# Fitting a helical minibinder to a DUF4143 domain

This site poses a mixed chemical problem. Nonpolar side chains, which favor burial, lie alongside charged ones, which need water or a polar partner, and a binder has to accommodate both. The target here was a bacterial DUF4143 domain-containing protein, and the binder was a 91-residue miniprotein. Nothing was tested at the bench: all structures and effects on binding are a model's predictions.

Target sequence: MVSAPEGTHASYWRTSGGAEIDLLLELPVGERWAIEIKRSLAPSPSRDFHKACDDLKPQHRFVVYPGSERFPVRAGAEAIPPVILAAELTALRK

Starting binder: DEASLEELFRTFSTPALRAFVTFLIAAREFREARERGDDDEEAMARLRRFARNAFQEFERDFRRDNGYSKEEAEERTDRIFDFAFRLIREQ

Predicted structure:
């Protein structure tokens, strides 16, 4: 299925083994952003999220949390406030 | 209303929180596209629908999770909606 070139699709994703990605953003050219949502101001991606990402191979891995700053966390992911993530999406669409 | 994003993240159920985060993302993208002067009507309609659908999902989950009547949920989600737009505007 081909979306409009500028379209982004969002979905909740879960594997048969119970691993889950809270929000999967699929950009028009097939780029995928995997997002885990954490409630802590010092978030870390779960092992299940890491395993799901190893299978999915998204171009970006984010941990959305209620803080104000973005910073790298383990396993190639970045902690990021939700509205800043939205700005990153806009910037990448060019 | 003195809600904070941290408090909302702490108290929402996981399905409600997922829907709320989706709403924040979609609403911020919509606002930025409007401020940029983007006049691609189909793209703007998709963003608006994305945000509307996410907030409706949040409202349903929020009402269910708390046992609110429809009126009680609407009152509280109106305040949450206002807070979300203040947060988006400040960024």
């Amino acid at each position: 299925m081909v979306s409009a070139p500028e379209g982004t699709h969002a979905s909740y994703w879960r594997t048969s083994g119970g691993a889950e990605i809270d929000l999967l953003l699929e950009l028009p050219v097939g780029e995928r952003w995997a997002i885990e949502i954490k409630r802590s101001l010092a978030p870390s991606p779960s092992r299940d999220f890491h395993k799901a990402c190893d299978d999915l191979k998204p171009q970006h891995r984010f941990v959305v949390y209620p803080g104000s700053e973005r910073f790298p966390v383990r396993a190639g992911a970045e902690a990021i406030p939700p509205v800043i993530l939205a700005a990153e999406l806009t910037a990448l669409r060019k | 209303d003195e809600a904070s994003l941290e408090e909302l993240f702490r108290t929402f159920s996981t399905p409600a929180l997922r829907a709320f985060v989706t709403f924040l993302i979609a609403a911020r993208e919509f606002r930025e596209a409007r401020e940029r002067g983007d006049d691609d009507e189909e793209a703007m309609a998709r963003l608006r629908r994305f945000a509307r659908n996410a907030f409706q999902e949040f409202e349903r989950d929020f009402r269910r999770d708390n046992g609110y009547s429809k009126e009680e949920a609407e009152e509280r989600t109106d305040r949450i909606f206002d807070f979300a737009f203040r947060l988006i505007r400040e960024q």

The binder's first helix lay against the target's loop residues R39, Y65 and P66. Its second ran from strand residues D22 and I37 to the target helix spanning P82 to R93. Each step was compared with the parent, meaning the best design up to that point.

## Step 1: Positions 5, 24 and 50

Replacing L with Y at position 5, L with K at 24 and F with M at 50 made predicted affinity far lower. One residue changed in each binder helix: L5 had rested on target P66 and P82, L24 on P82, and F50 on A10. The variant could not be placed reliably. Added bulk and charge near the prolines may have been responsible, but no replacement was isolated.

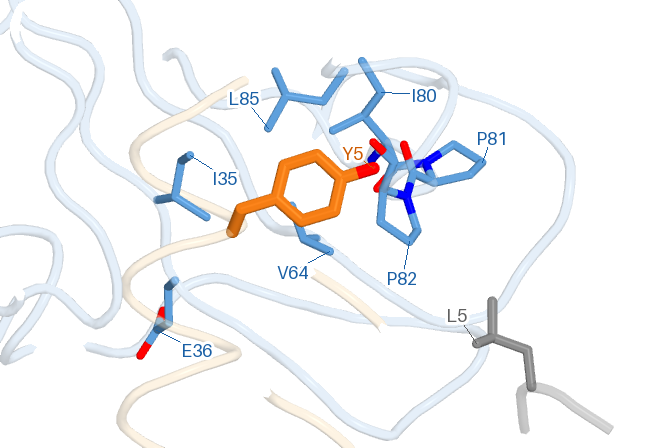
L to Y at position 5, overlaid on the parent's pose near target V64, P82 and L85, with the old side chain gray, the new one orange and target residues blue. Dashes in these pictures mark polar contacts in a single prediction; the discussion ignores those that don't recur across predictions.

## Step 2: Position 6

With E to S at position 6, the binder was predicted to bind much more weakly. In the first helix, glutamate had reached target L41 and P66, whereas the shorter serine reached only P66. That small loss does not readily explain so large an effect.

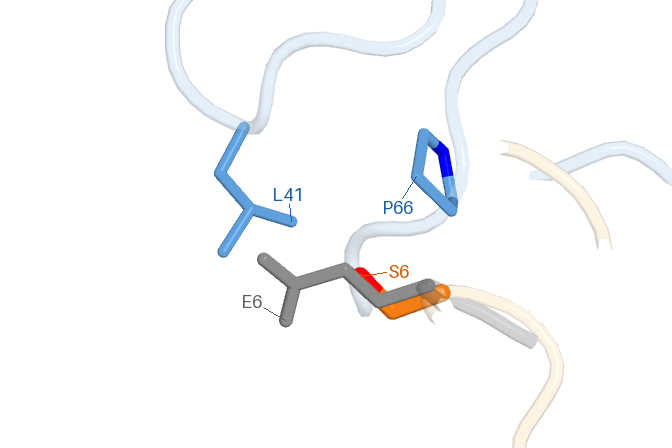
E to S at position 6, with target L41 and P66.

## Step 3: Position 9

F to D at position 9 was expected to hurt badly. This first-helix phenylalanine had nestled among target I37, R39, Y65 and P66, with its backbone hydrogen-bonded to R39. Aspartate offered a small charged group in place of a broad nonpolar ring, and no dependable binding arrangement emerged.

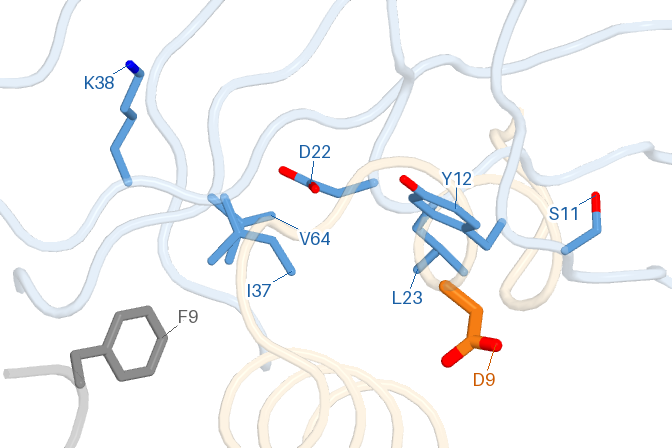
F to D at position 9, overlaid on the parent's pose with target Y12, D22, I37 and K38.

## Step 4: Position 9

Predicted affinity was far lower with F to A at position 9. The model again could not settle on a complex. Since alanine is uncharged, losing the ring's contact surface around target Y65 and P66 was probably damaging in itself.

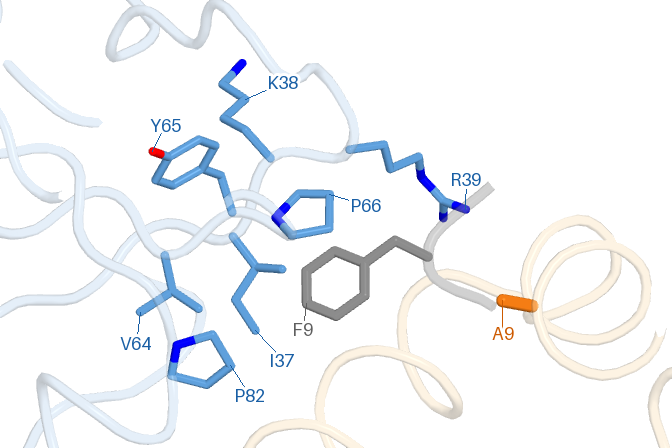
F to A at position 9, overlaid on the parent's pose with target I37, R39, Y65 and P66.

## Step 5: Positions 12, 17 and 36

F to R at position 12, L to P at 17 and R to L at 36 together gave much weaker predicted binding. The backbone of binder loop residue F12 had hydrogen-bonded to target R39, L17 had covered I37 and R39, and R36 had grazed T90. The variant's placement was uncertain. Proline could have disrupted the second helix, and a new arginine could have repelled R39.

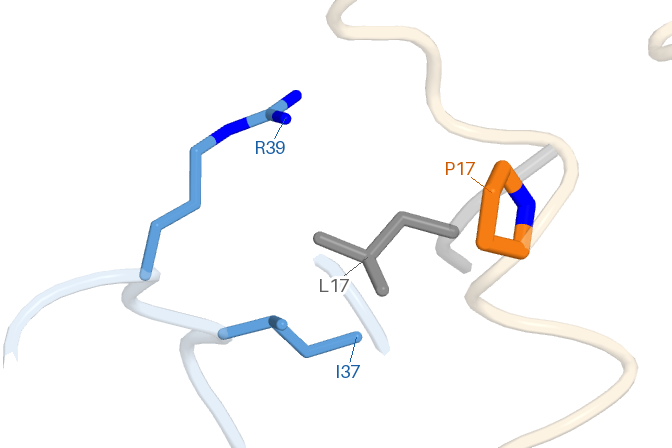
L to P at position 17, overlaid on the parent's pose with target I37 and R39.

## Step 6: Position 9

The variant with F to M at position 9 was predicted to bind far more weakly. Methionine is sizable and nonpolar, yet it yielded no trustworthy complex. A flexible chain apparently could not stand in for the flat ring beside target Y65 and P66.

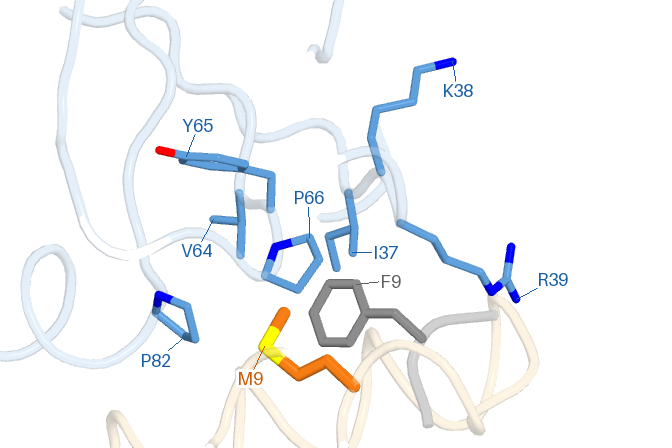
F to M at position 9, with target I37, R39, Y65 and P66.

## Step 7: Positions 9, 18 and 29

Combining F to A at position 9, R to A at 18 and E to L at 29 was expected to hurt severely. Besides the ring, this removed two second-helix salt bridges, from R18 to target D22 and from E29 to target R93. No reliable complex formed in the model, but A9 alone had done the same, so little was learned about the bridges.

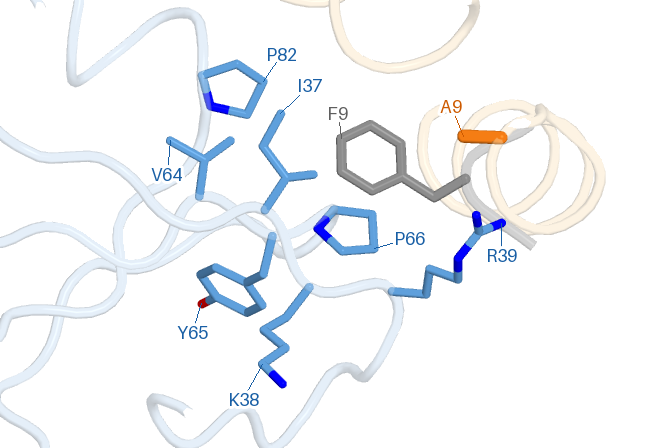
F to A at position 9, overlaid on the parent's pose near target R39, Y65 and P66.

## Step 8: Positions 6, 10 and 14

E to S at position 6, R to A at 10 and T to D at 14 raised predicted affinity, and this variant became the parent. Near the start of the second helix, T14's hydrogen bond to target R39 became a salt bridge from D14. Position 10 only brushed R39 before and after, while S6 again touched P66 without L41. Binder F50 gained target V2, F9 lost I37, and R18 lost its hydrogen bond to the D22 backbone.

Removing a positive charge and adding a negative one near R39 plausibly helped, though neither was tried alone. Since S6 by itself had been strongly unfavorable, its effect was either outweighed or dependent on its neighbors.

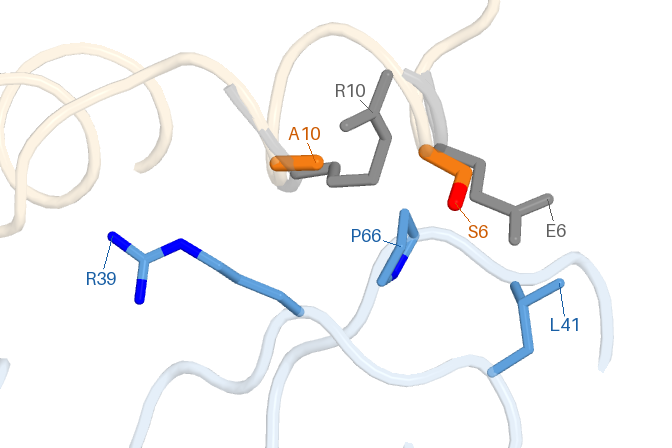
E to S at position 6 and R to A at position 10, with target R39, L41 and P66.

## Step 9: Position 29

The binder was predicted to bind more weakly after E to L at position 29. Leucine kept the contact with target L89 and added A86, but could not form glutamate's salt bridge with R93. The binder moved, separating its I25 from A86, E32 from A87 and F50 from V2. The new nonpolar contact seemingly did not repay those losses.

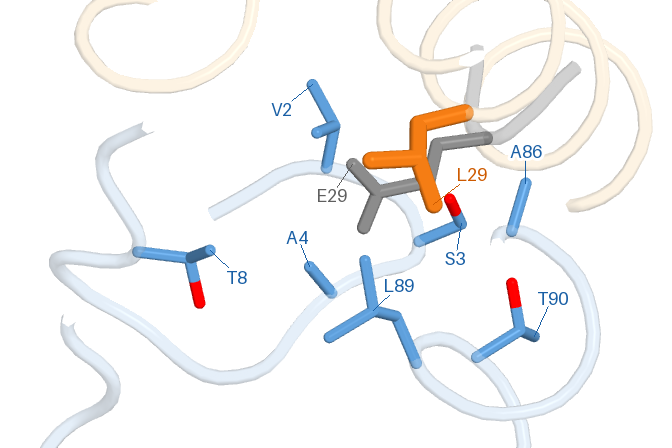
E to L at position 29, with target A86, L89 and T90.

## Step 10: Position 21

V to I at position 21 lowered predicted affinity sharply. In the second helix, valine had touched target I37, and isoleucine also reached V64 and P82. However, binder L5 lost P82, and R18 lost its salt bridge to D22. The extra methylene may have crowded a spot that valine already filled.

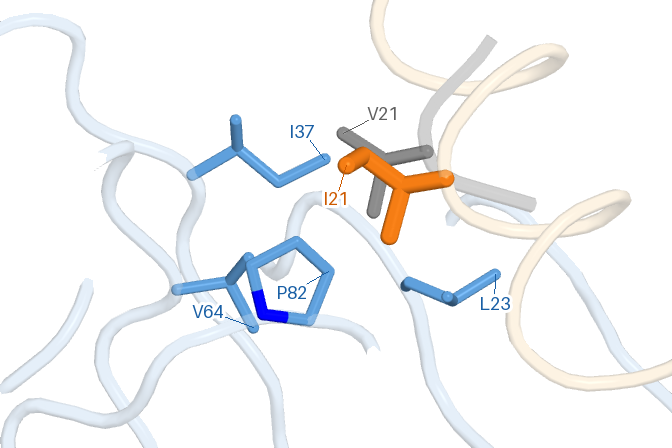
V to I at position 21, with target L23, I37, V64 and P82.

## Step 11: Position 57

E to L at position 57 left predicted affinity about the same, so the parent was kept. This third-helix residue went from skimming target M1 to skimming V2, probably too peripheral a contact to matter. Elsewhere, binder E29 gained T90 and L5 lost P82.

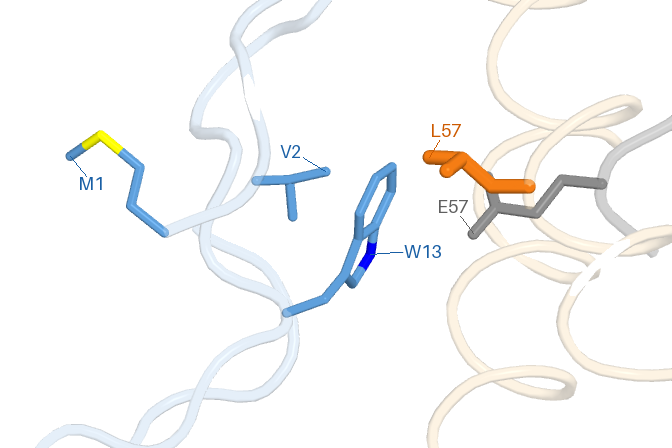
E to L at position 57, with target M1, V2 and W13.

## Step 12: Positions 5, 28 and 29

Much weaker binding was predicted for L to A at position 5, R to P at 28 and E to Q at 29. A5 retained target P66 but lost P82, P28 retained A86 but lost V83, and neutral Q29 held neither L89 nor R93. The binder repositioned, its E32 leaving A87 and T90 to pair with R93, while E2 met G67 and I25 met L85. Shorter side chains, a mid-helix proline and the missing charge could all have contributed.

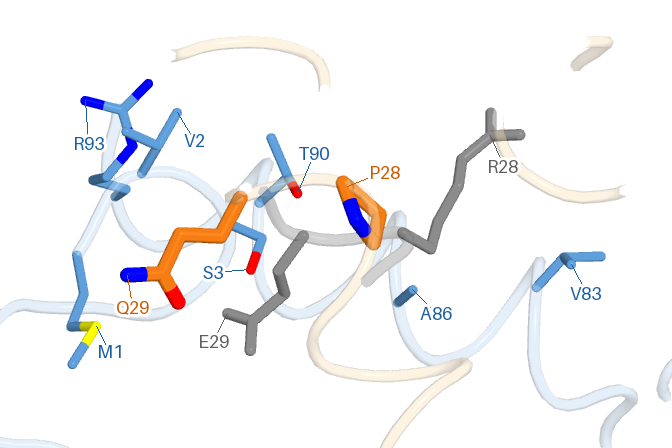
R to P at position 28 and E to Q at position 29, with target V83, A86, T90 and R93.

## Step 13: Position 9

F to L at position 9 was expected to hurt greatly. The parent's ring had lain against target R39, Y65 and P66, and with leucine the model found no convincing fit. As with methionine, nonpolar character without aromatic shape seemed insufficient.

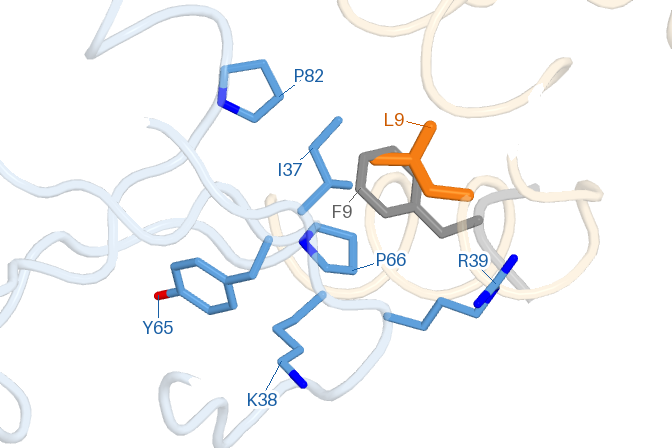
F to L at position 9, overlaid on the parent's pose with target R39, Y65 and P66.

## Step 14: Positions 14, 24 and 50

Predicted affinity fell steeply with D to E at position 14, L to Y at 24 and F to W at 50. The original residues had paired with target R39, covered P82 and touched V2, respectively. Every replacement was larger, so crowding was possible, but the complex was too uncertain to locate a clash.

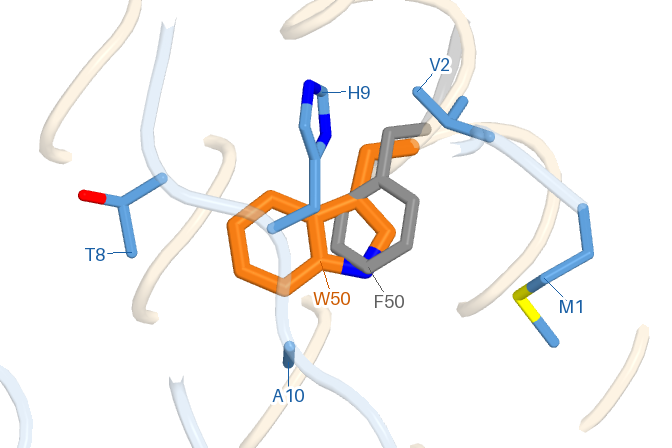
F to W at position 50, overlaid on the parent's pose with target V2, H9 and A10.

## Step 15: Positions 5, 10 and 18

L to W at position 5, A to Y at 10 and R to K at 18 produced a binder predicted to bind much more weakly. Bulky rings now occupied positions that had faced target P66, P82 and R39. Lysine preserved R18's charge but lacked the guanidinium group that had paired with D22. With no credible placement, these effects could not be separated.

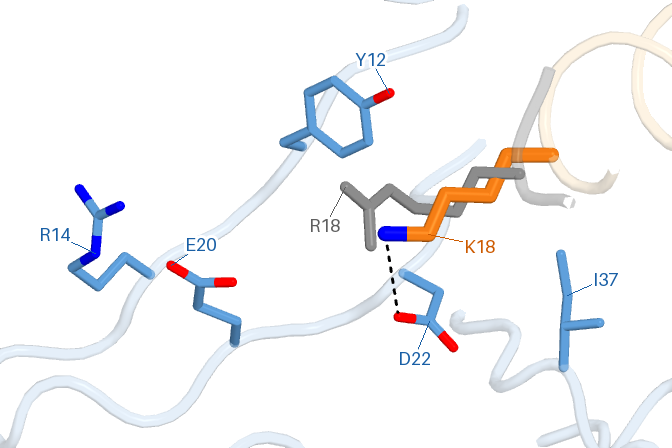
R to K at position 18, with target Y12, E20, D22 and I37.

## Step 16: Positions 5, 36 and 46

With L to H at position 5, R to M at 36 and R to K at 46, predicted affinity was far lower. The binding mode was unresolved. The arginines had only grazed the target, R36 at T90 and R46 at P5 and E6. That made polar histidine against P66 and P82 the likelier cause, though an unproven one.

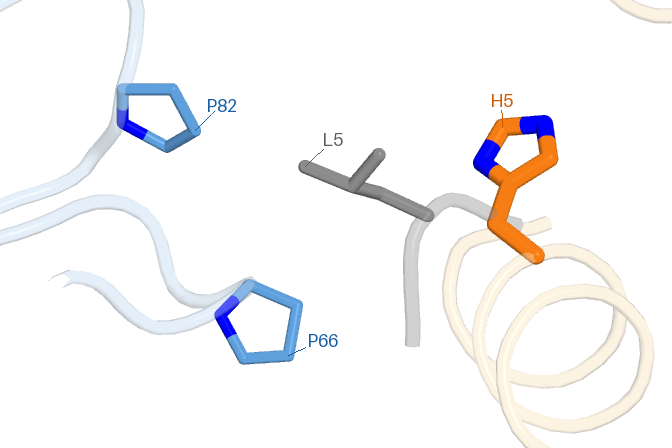
L to H at position 5, overlaid on the parent's pose with target P66 and P82.

## Step 17: Position 11

After T to E at position 11, the binder was predicted to bind more tightly, and it became the parent. Neither residue made lasting contact with the target from this first-helix position. Target R93 switched its salt bridge from binder E29 to loop residue D38, and binder F50 moved from V2 to H9. These distant changes do not explain the gain directly, though extra negative charge may have suited the region around target R39.

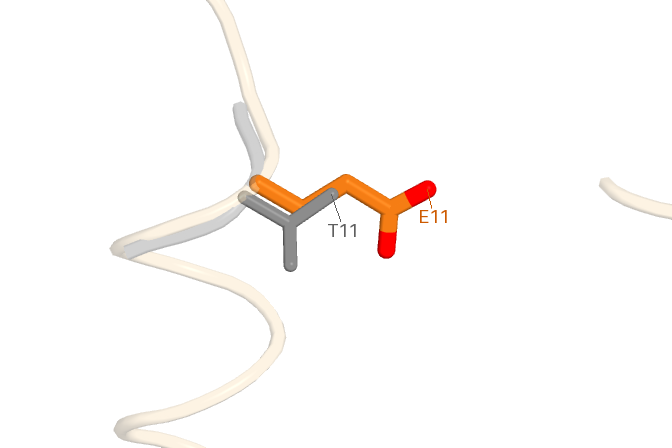
T to E at position 11, with no target residue close enough to draw.

## Step 18: Positions 9, 22 and 32

F to L at position 9, T to N at 22 and E to N at 32 were together expected to hurt heavily. The ring beside target Y65 and P66 was gone, and the residues touching A10 and T90 had changed. The model could not position this variant with confidence. L9 alone had been very damaging in the previous parent, so the asparagines' effects remained unknown.

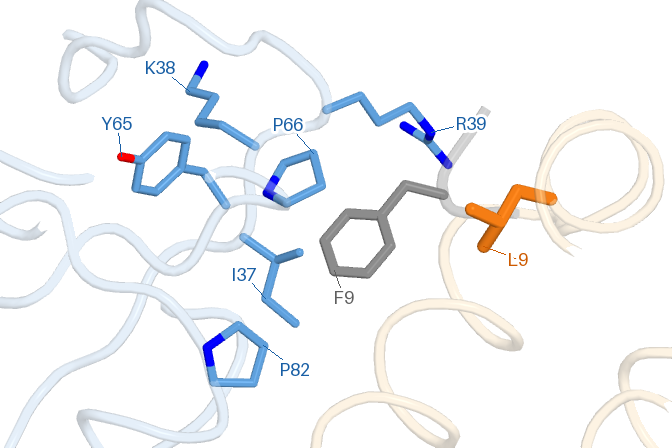
F to L at position 9, overlaid on the parent's pose near target R39, Y65 and P66.

## What the predictions favor

The best design came from step 17 and carried S6, A10, E11 and D14. Its interface was modelled with confidence, and it was predicted to bind far more tightly than the starting binder.

Final binder: DEASLSELFAEFSDPALRAFVTFLIAAREFREARERGDDDEEAMARLRRFARNAFQEFERDFRRDNGYSKEEAEERTDRIFDFAFRLIREQ

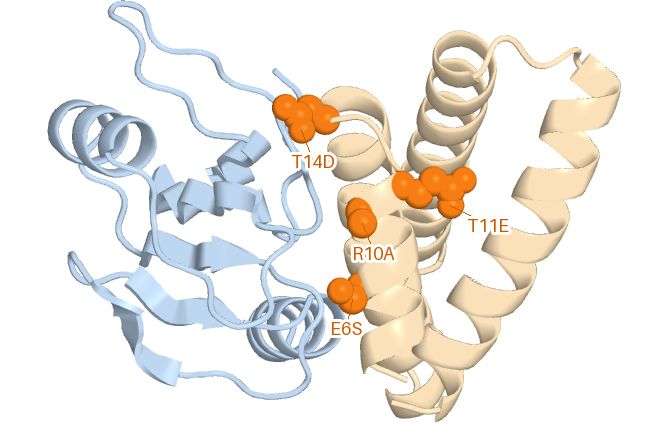
The final complex, with the target pale blue, the binder pale orange and the side chains that differ from the start as orange spheres.

The predictions most clearly favored phenylalanine at binder position 9, against target R39, Y65 and P66, over aspartate, alanine, methionine or leucine. They also preferred compact valine to isoleucine at 21, beside I37. Binder L5, L17, L24 and I25 supplied nonpolar cover for target P66, I37, P82 and A86, although none was tested individually.

Around that core, the favored design matched charges: binder D14 with target R39, R18 with D22, and D38 with R93. It also carried a small neutral residue at 10 and glutamate at 11, and glutamate was preferred to leucine at 29.

The predictions argued against removing the ring at 9, enlarging 21, or shortening 6 to serine on its own. More tentatively, since they came only in combinations, they disfavored prolines in the second helix and bulky or polar residues at 5 and 24.